The surface that the binder covered on DWQ01_14125, a nucleoid-associated protein from a Planctomycetota bacterium, was mostly helical and rich in leucine, methionine and glutamine. It ran along the target's N-terminal helical stretch and took in part of a C-terminal helix and the loop beyond it. The binder, a 73-residue minibinder, met this surface with its second and third helices. All structures and outcomes here were computed, and no affinity measurement supports them.

Target sequence: MAGSLGDLGGLLRQAQKMQRQVAELQEELNQRTFEGSAGGGAVTAKVSGARQILEIKIQPEVVNPEEVDLLEDLVSGAVREALRKAEESTQAEMQKVTGGMGLPGLM

Starting design: SEADRLAAQGREVLRQIRAAKGDPARQQRLVDEFARIMFRYLAEVPKARSADETLRLLNEFLRQLQTLEEILA

Co-folded model of the target and the binder:
């Protein structure tokens, strides 16, 4: 009986600690940059951990008015790769923070 | 999601705990049930795939515990 309220108190403290850790991690990840490329580096893109596009660089050699579809594909590919890396890094770091949560009765 | 389902169950039990004010034995049984739901809920938190989703789940957990404290005060 009193154990249920005491158990909830322990969970409250654990959840508050995890909330702070996740918020701190999210702030750090938002400051990180992730890079993707396409066409052997002909197009590169940088994004943040908040998935904002920070930079796109295009080598002049792939700028051809008669092949605009190719350039569009290269840009999309570079951005997609950068976003994929950002998502993978976020998931890996979140697992480190949340994967060690011990829950009485559920572990 | 399983976490959202458990959160809904927790909110329902909180309503029952409030309605059981004046019946200590029933209220205690409901608090025990609520605790079991909250333990299961927190086991779902590590399955979240983003910091935003994790924080959303943790905020809901903390809100329900605050509600319980207010009911029992």
């Amino acid at each position: 009986m009193a154990g249920s309220l005491g158990d909830l108190g322990g969970l409250l403290r654990q959840a508050q600690k995890m909330q702070r850790q996740v918020a701190e991690l999210q702030e750090e990840l938002n400051q990180r940059t992730f890079e993707g490329s396409a066409g052997g580096g002909a197009v590169t893109a940088k994004v943040s951990g908040a998935r904002q596009i920070l930079e796109i660089k295009i080598q002049p050699e792939v700028v051809n008015p008669e092949e605009v579809d190719l350039l569009e594909d290269l840009v999309s590919g570079a951005v997609r790769e950068a976003l994929r890396k950002a998502e993978e890094s976020t998931q890996a770091e979140m697992q480190k923070v949340t994967g060690g949560m011990g829950l009485p009765g559920l572990m | 999601s399983e976490a959202d389902r458990l959160a809904a169950q927790g909110r329902e039990v909180l309503r029952q705990i409030r309605a059981a004010k004046g019946d200590p034995a029933r209220q205690q049984r409901l608090v025990d049930e609520f605790a079991r739901i909250m333990f299961r809920y927190l086991a779902e938190v590590p399955k979240a795939r983003s910091a935003d989703e994790t924080l959303r789940l943790l905020n809901e957990f903390l809100r329900q515990l605050q509600t319980l404290e207010e009911i029992l005060a």

Each trial edited the best design so far, at first the starting design, and was compared with it.

Trial 1 combined F39E, A51Q and L68Y. Binder F39 had rested against target D7, L11 and P104, and A51 against target Q26, while L68 had only grazed target L5 and L8. The predicted effect was reduced target engagement, and the edits were dropped. The variant could not be placed reliably on the target, so its contacts offered no explanation. A glutamate near the acidic target D7 may have been unfavorable, but that edit was not isolated.

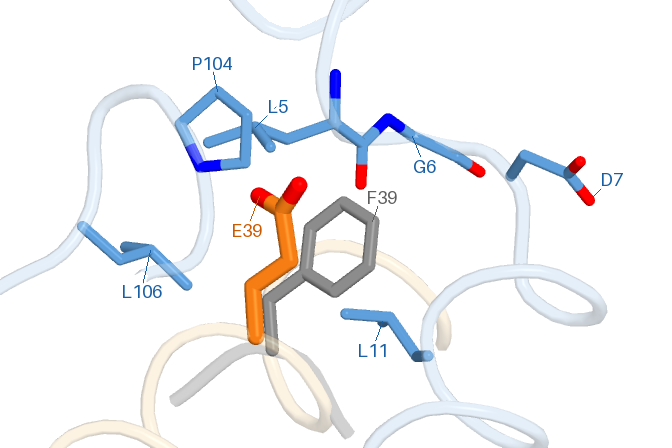
F39E near target D7, L11 and P104, with the old side chain in gray, the new one in orange and target residues in blue. Dashes in these pictures mark polar contacts in a single prediction; the discussion ignores those that don't recur across predictions.

Trial 2 made A35L in helix 2, where the alanine had sat against target L8. Relative to the starting design, this made a poorer predicted binder, and it was not kept. The leucine only brushed target L11, binder F34 and M38 lost target L8, and binder D32 lost its hydrogen bond to target S4. Despite some new contacts elsewhere, the larger side chain probably disturbed a close fit between helices.

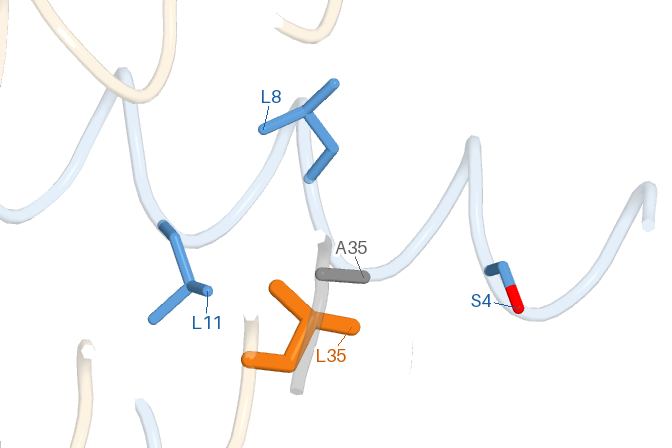
A35L with target S4, L8 and L11.

Trial 3 paired T54A with L55Q in helix 3. T54 had touched target V22 and M94, and L55 target Q19 and V22. The variant's computed affinity seemed about the same, so the starting design stayed. A54 retained the threonine's partners, while Q55 held target V22 and hydrogen-bonded to target Q26. Neither original side chain appeared essential, perhaps because both replacements still reached that valine.

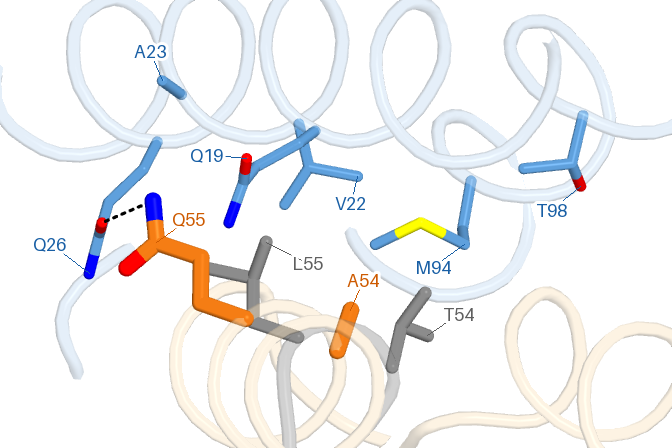
L55Q and T54A with target Q19, V22, Q26 and M94.

Trial 4 made V31A and L65S. V31 had contacted target L5, and L65 target L8 and L12. With both edits present, modelled binding appeared unaffected, and neither was carried forward. The shorter side chains scarcely reached those leucines, but binder D32 and R36 formed hydrogen bonds to the target backbone at L5 and G3. This rearrangement near the target's N-terminus may have offset the lost packing.

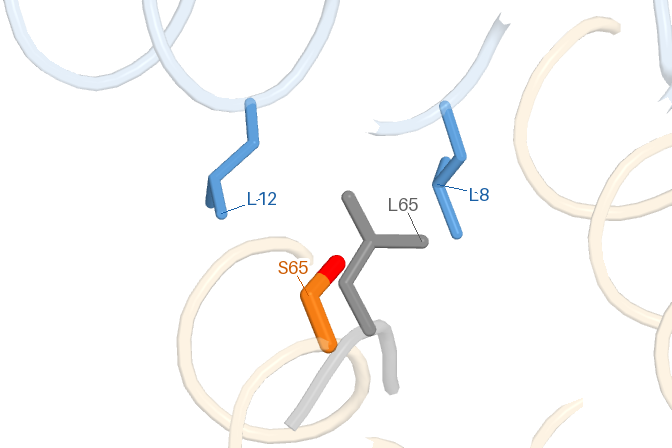
L65S with target L8 and L12.

Trial 5 tried L62I, at a leucine that had leaned on target Q16. Binding rose, according to the model, and the variant became the best design so far. I62 lay against target L12, A15, Q16 and Q19, and binder V45 picked up target M101. Isoleucine is the same size as leucine but branches closer to the backbone, a shape that seemingly fitted better around the small target A15.

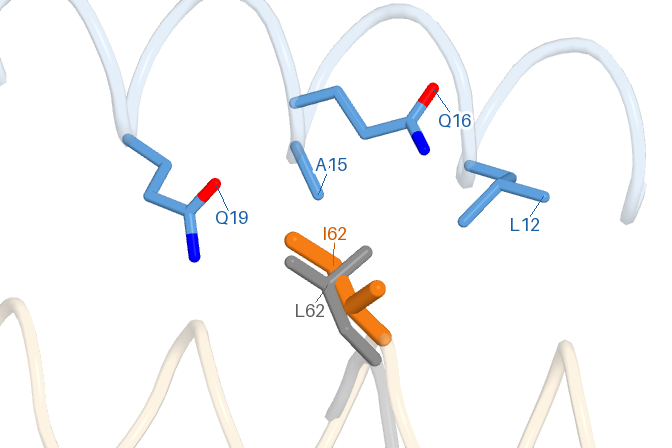
L62I with target L12, A15, Q16 and Q19.

Trial 6 introduced R49T and L55T. R49, in the loop between binder helices 2 and 3, had lightly touched target Q91, and L55 had covered target Q19 and V22. Predicted engagement was reduced, and the pair was set aside. T49 still skimmed target Q91, but T55 hardly reached target V22, and binder A51 and D52 lost target Q26. Since glutamine had been tolerated at position 55, threonine's short reach was a likelier problem than its polarity, though R49T may have contributed.

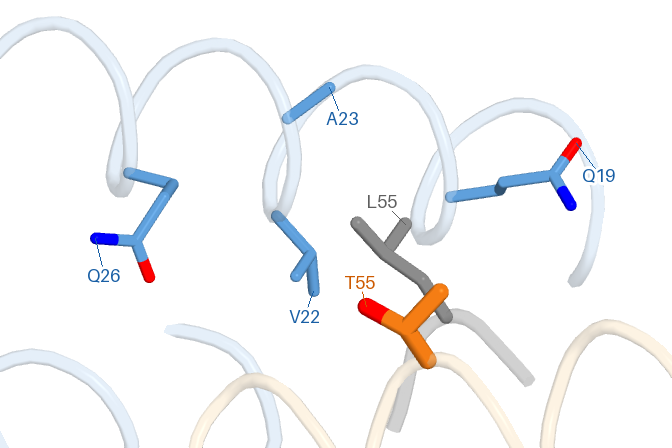
L55T with target Q19, V22, A23 and Q26.

Trial 7 made L42A and A51F. L42 had contacted target L11 and M101, and A51 only target Q26. Relative to the best design so far, the pair gave a better predicted binder, and both edits were carried forward. A42 kept target M101, while F51 spread across target V22, L25, Q26, L29, T90 and M94. The backbone of binder R49 also gained a hydrogen bond to target Q91. An aromatic ring bridging two target helices plausibly outweighed the lost hydrogen bond from binder D52 to target Q26, although neither edit was tested alone.

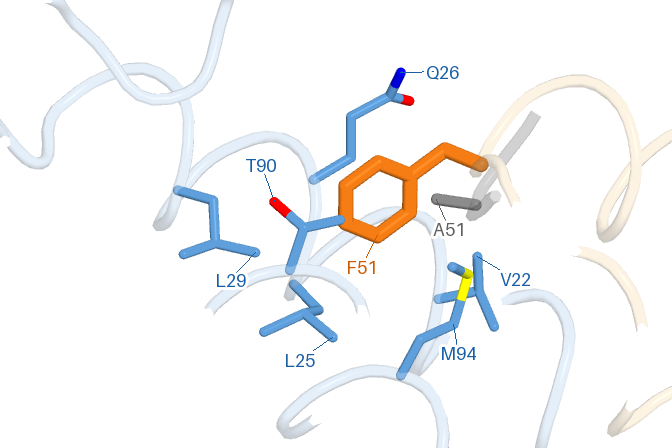
A51F with target V22, L25, Q26, L29, T90 and M94.

Trial 8 made T54S, where the threonine by then rested on target V22 alone. Affinity was seemingly the same in the prediction, and threonine stayed. The serine made only glancing contact with target V22, M94 and T98, while binder V45 gained target T98. The threonine's methyl group apparently contributed little, or its loss was made up nearby.

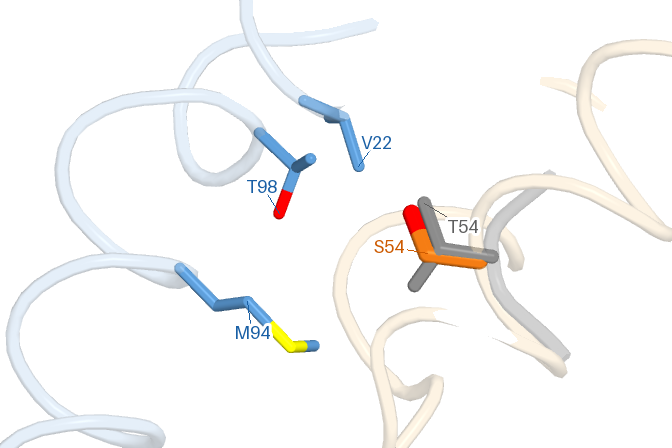
T54S with target V22, M94 and T98.

Trial 9 combined F39N and A42W. F39 had lain against target D7 and L11, and A42 against target M101. In the presence of these edits, computed binding appeared diminished, and they were discarded. W42 reached target M18, M101 and L103, but N39 merely brushed target L106 and M107, and the hydrogen bond to target Q91 disappeared. Losing the ring over target L11, crowding the target's loop with tryptophan, or both could have been responsible.

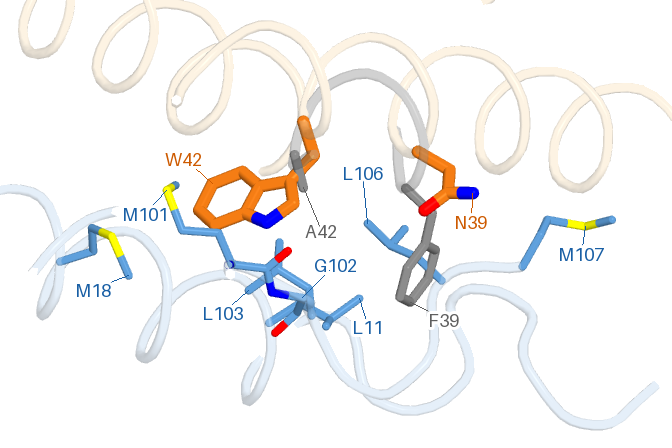
A42W and F39N with target L11, M18, M101, L103, L106 and M107.

Trial 10 tried V31Y, F51W and L58D. V31 had touched target L5, F51 had filled the patch around target L25 and M94, and L58 had met target A15, M18, Q19 and M101. Binding dropped sharply in the model, and nothing was kept. The binder shifted on the target, leaving Y31 without a lasting contact, W51 with only target V22 and M94, and D58 against target A15 and M18. Placing a charge on that nonpolar surface was probably costly, though the two enlarged side chains may also have fitted badly.

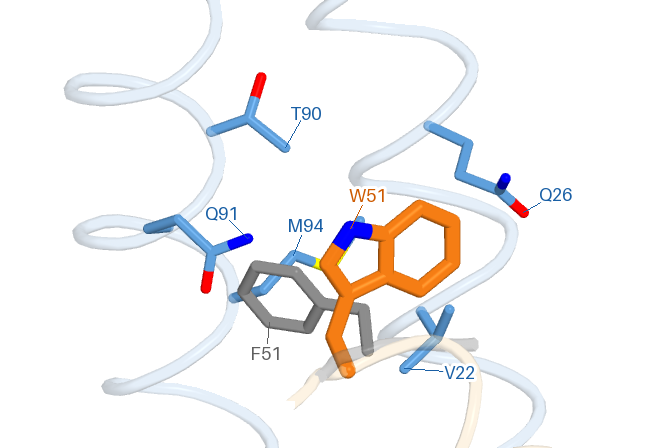
F51W with target V22, Q26, T90 and M94, the old binder laid onto the new pose.

Trial 11 made L65V, at a leucine contacting target L8, L11 and L12. Predicted engagement was comparable to that of the best design so far, which remained in place. The valine held target L8 and L12, and binder A42 picked up target L11. As with the earlier serine, this position seemed to tolerate a smaller side chain.

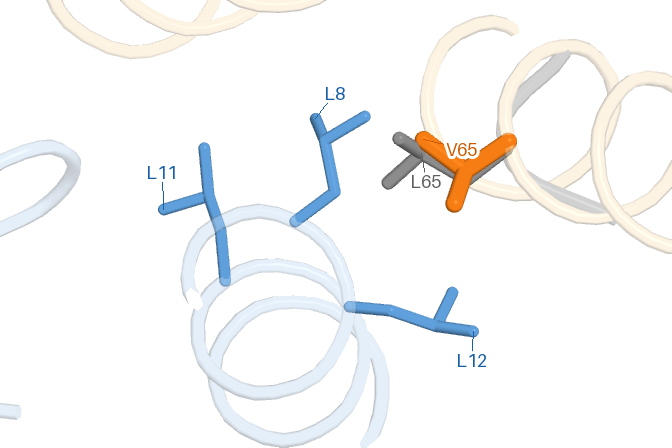
L65V with target L8, L11 and L12.

Trial 12 paired F51R with T54I. F51 had bridged the target helices through residues including L25, L29 and T90, and T54 had touched target V22. Relative to the best design so far, the result was a far poorer predicted binder, and it was rejected. R51 retained only target Q26 and M94, I54 moved onto target M94 and T98, and the hydrogen bond to target Q91 was lost. A charged, flexible arginine likely suited this largely hydrophobic patch poorly, although a cost from I54 could not be excluded.

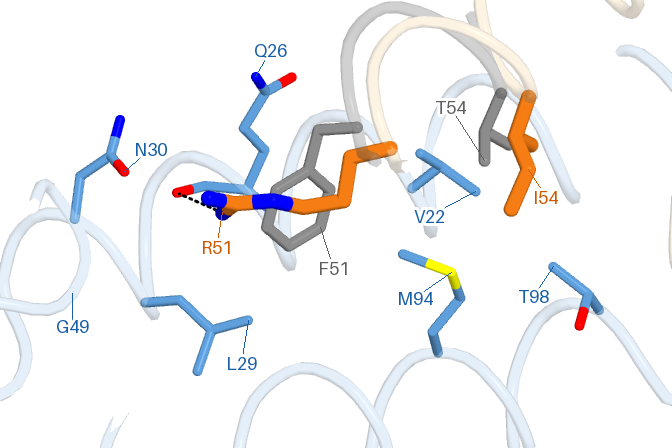
F51R and T54I with target V22, Q26, L29, M94 and T98.

Trial 13 made A48T in the binder's loop, where the alanine had grazed target Q91 and M94. The variant's modelled affinity seemed unchanged, and the edit was not adopted. T48 kept only a faint contact with target Q91, which suggested a position too peripheral for this change to matter.

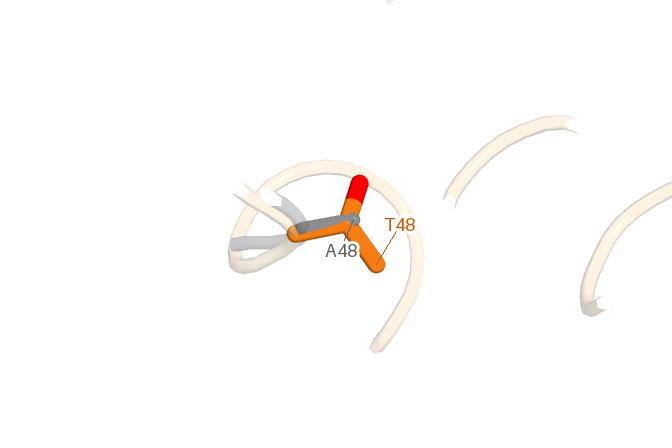
A48T, with no target residue close enough to be drawn.

Trial 14 made L30K, at a helix 2 residue with no persistent target contact. With the lysine present, predicted binding appeared unaffected, and leucine was retained. K30 also stayed clear of the target, which probably explained why the added charge made no difference.

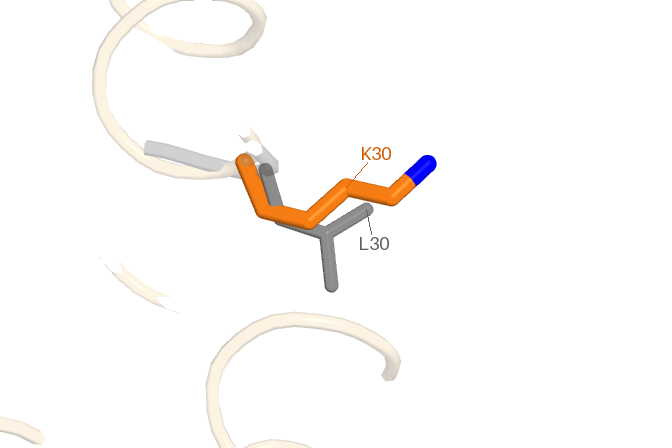
L30K, with no target residue near enough to appear.

Trial 15 tried V31L, F39R and L65F. V31 had met target L5, F39 target D7 and L11, and L65 target L8, L11 and L12. Binding fell, according to the model, and the edits were dropped. R39 formed a salt bridge with target D7, but both it and F65 lost target L11, and L31 only skimmed target S4 and L5. The charge pair apparently did not repay the lost hydrophobic packing, though the cost could not be assigned to one edit.

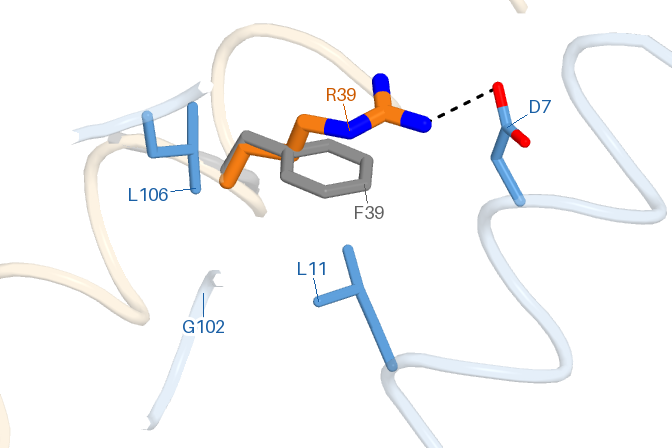
F39R with target D7, L11, G102 and L106.

Trial 16 combined T54V, L55Q and F61I. T54 and L55 had both touched target V22, and F61 target L11, A15 and M101. Predicted engagement improved, and this became the best design so far. V54 and Q55 kept target V22, binder V54 and V45 gained target T98, and I61 held only target L11. Replacing threonine's hydroxyl with a methyl may have improved packing near target T98. However, no edit was isolated, and the contacts did not show why the smaller I61 would help.

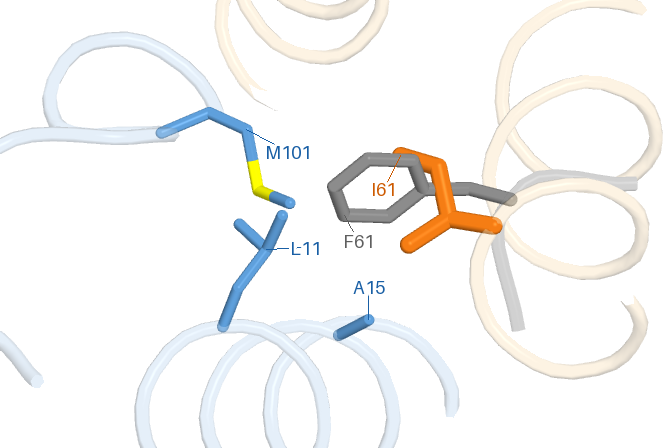
F61I with target L11, A15 and M101.

Trial 17 made R49K and L58F. The R49 backbone had hydrogen-bonded to target Q91, and L58 had sat among target A15, M18, Q19 and M101. Relative to the best design so far, the pair made a poorer predicted binder and was not kept. Both new residues retained those partners, but binder V54 lost target T98. The bulkier ring may have nudged the helices apart, though the contacts explained little.

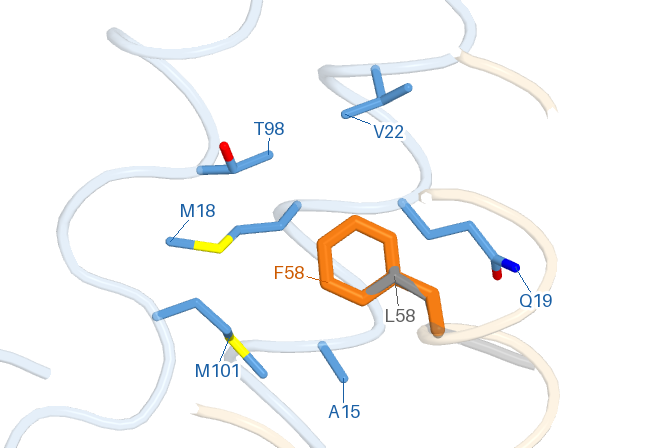
L58F with target A15, M18, Q19 and M101.

The best design overall came from trial 16. It carried L42A, A51F, T54V, L55Q, F61I and L62I, and was predicted to bind far better than the starting design, with a confidently modelled interface.

Final design: SEADRLAAQGREVLRQIRAAKGDPARQQRLVDEFARIMFRYAAEVPKARSFDEVQRLLNEIIRQLQTLEEILA

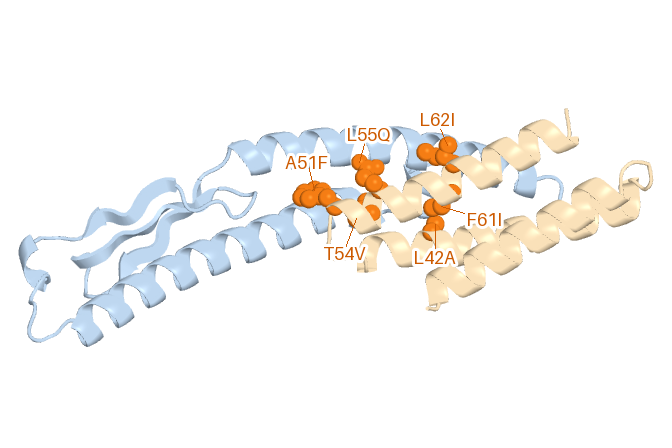
The whole final complex, with the target in pale blue, the binder in pale orange and the side chains that differ from the start as orange spheres.

Against this target, the predictions favored a hydrophobic face with carefully sized side chains. On binder helix 3, that meant phenylalanine at 51 to span both target helices, leucine at 58 beside target A15 and M18, and isoleucine at 62, the only edit shown to help on its own. Valine at 54, glutamine at 55 and isoleucine at 61 were favored as a set. On binder helix 2, the preferred design had alanine at 35 against target L8, phenylalanine at 39 over target L11, and alanine at 42 beside target M101. Hydrogen bonds from binder D32, N59 and the R49 backbone to target S4, Q19 and Q91 accompanied this packing. Binder positions 30 and 48 tolerated the changes tried, and 31, 54 and 65 accepted smaller residues.

The predictions disfavored leucine at binder position 35. Less certainly, because the edits came in combinations, they also disfavored polar or charged residues at 39, 51 and 58, threonine at 55, and larger rings at 42, 51 and 58.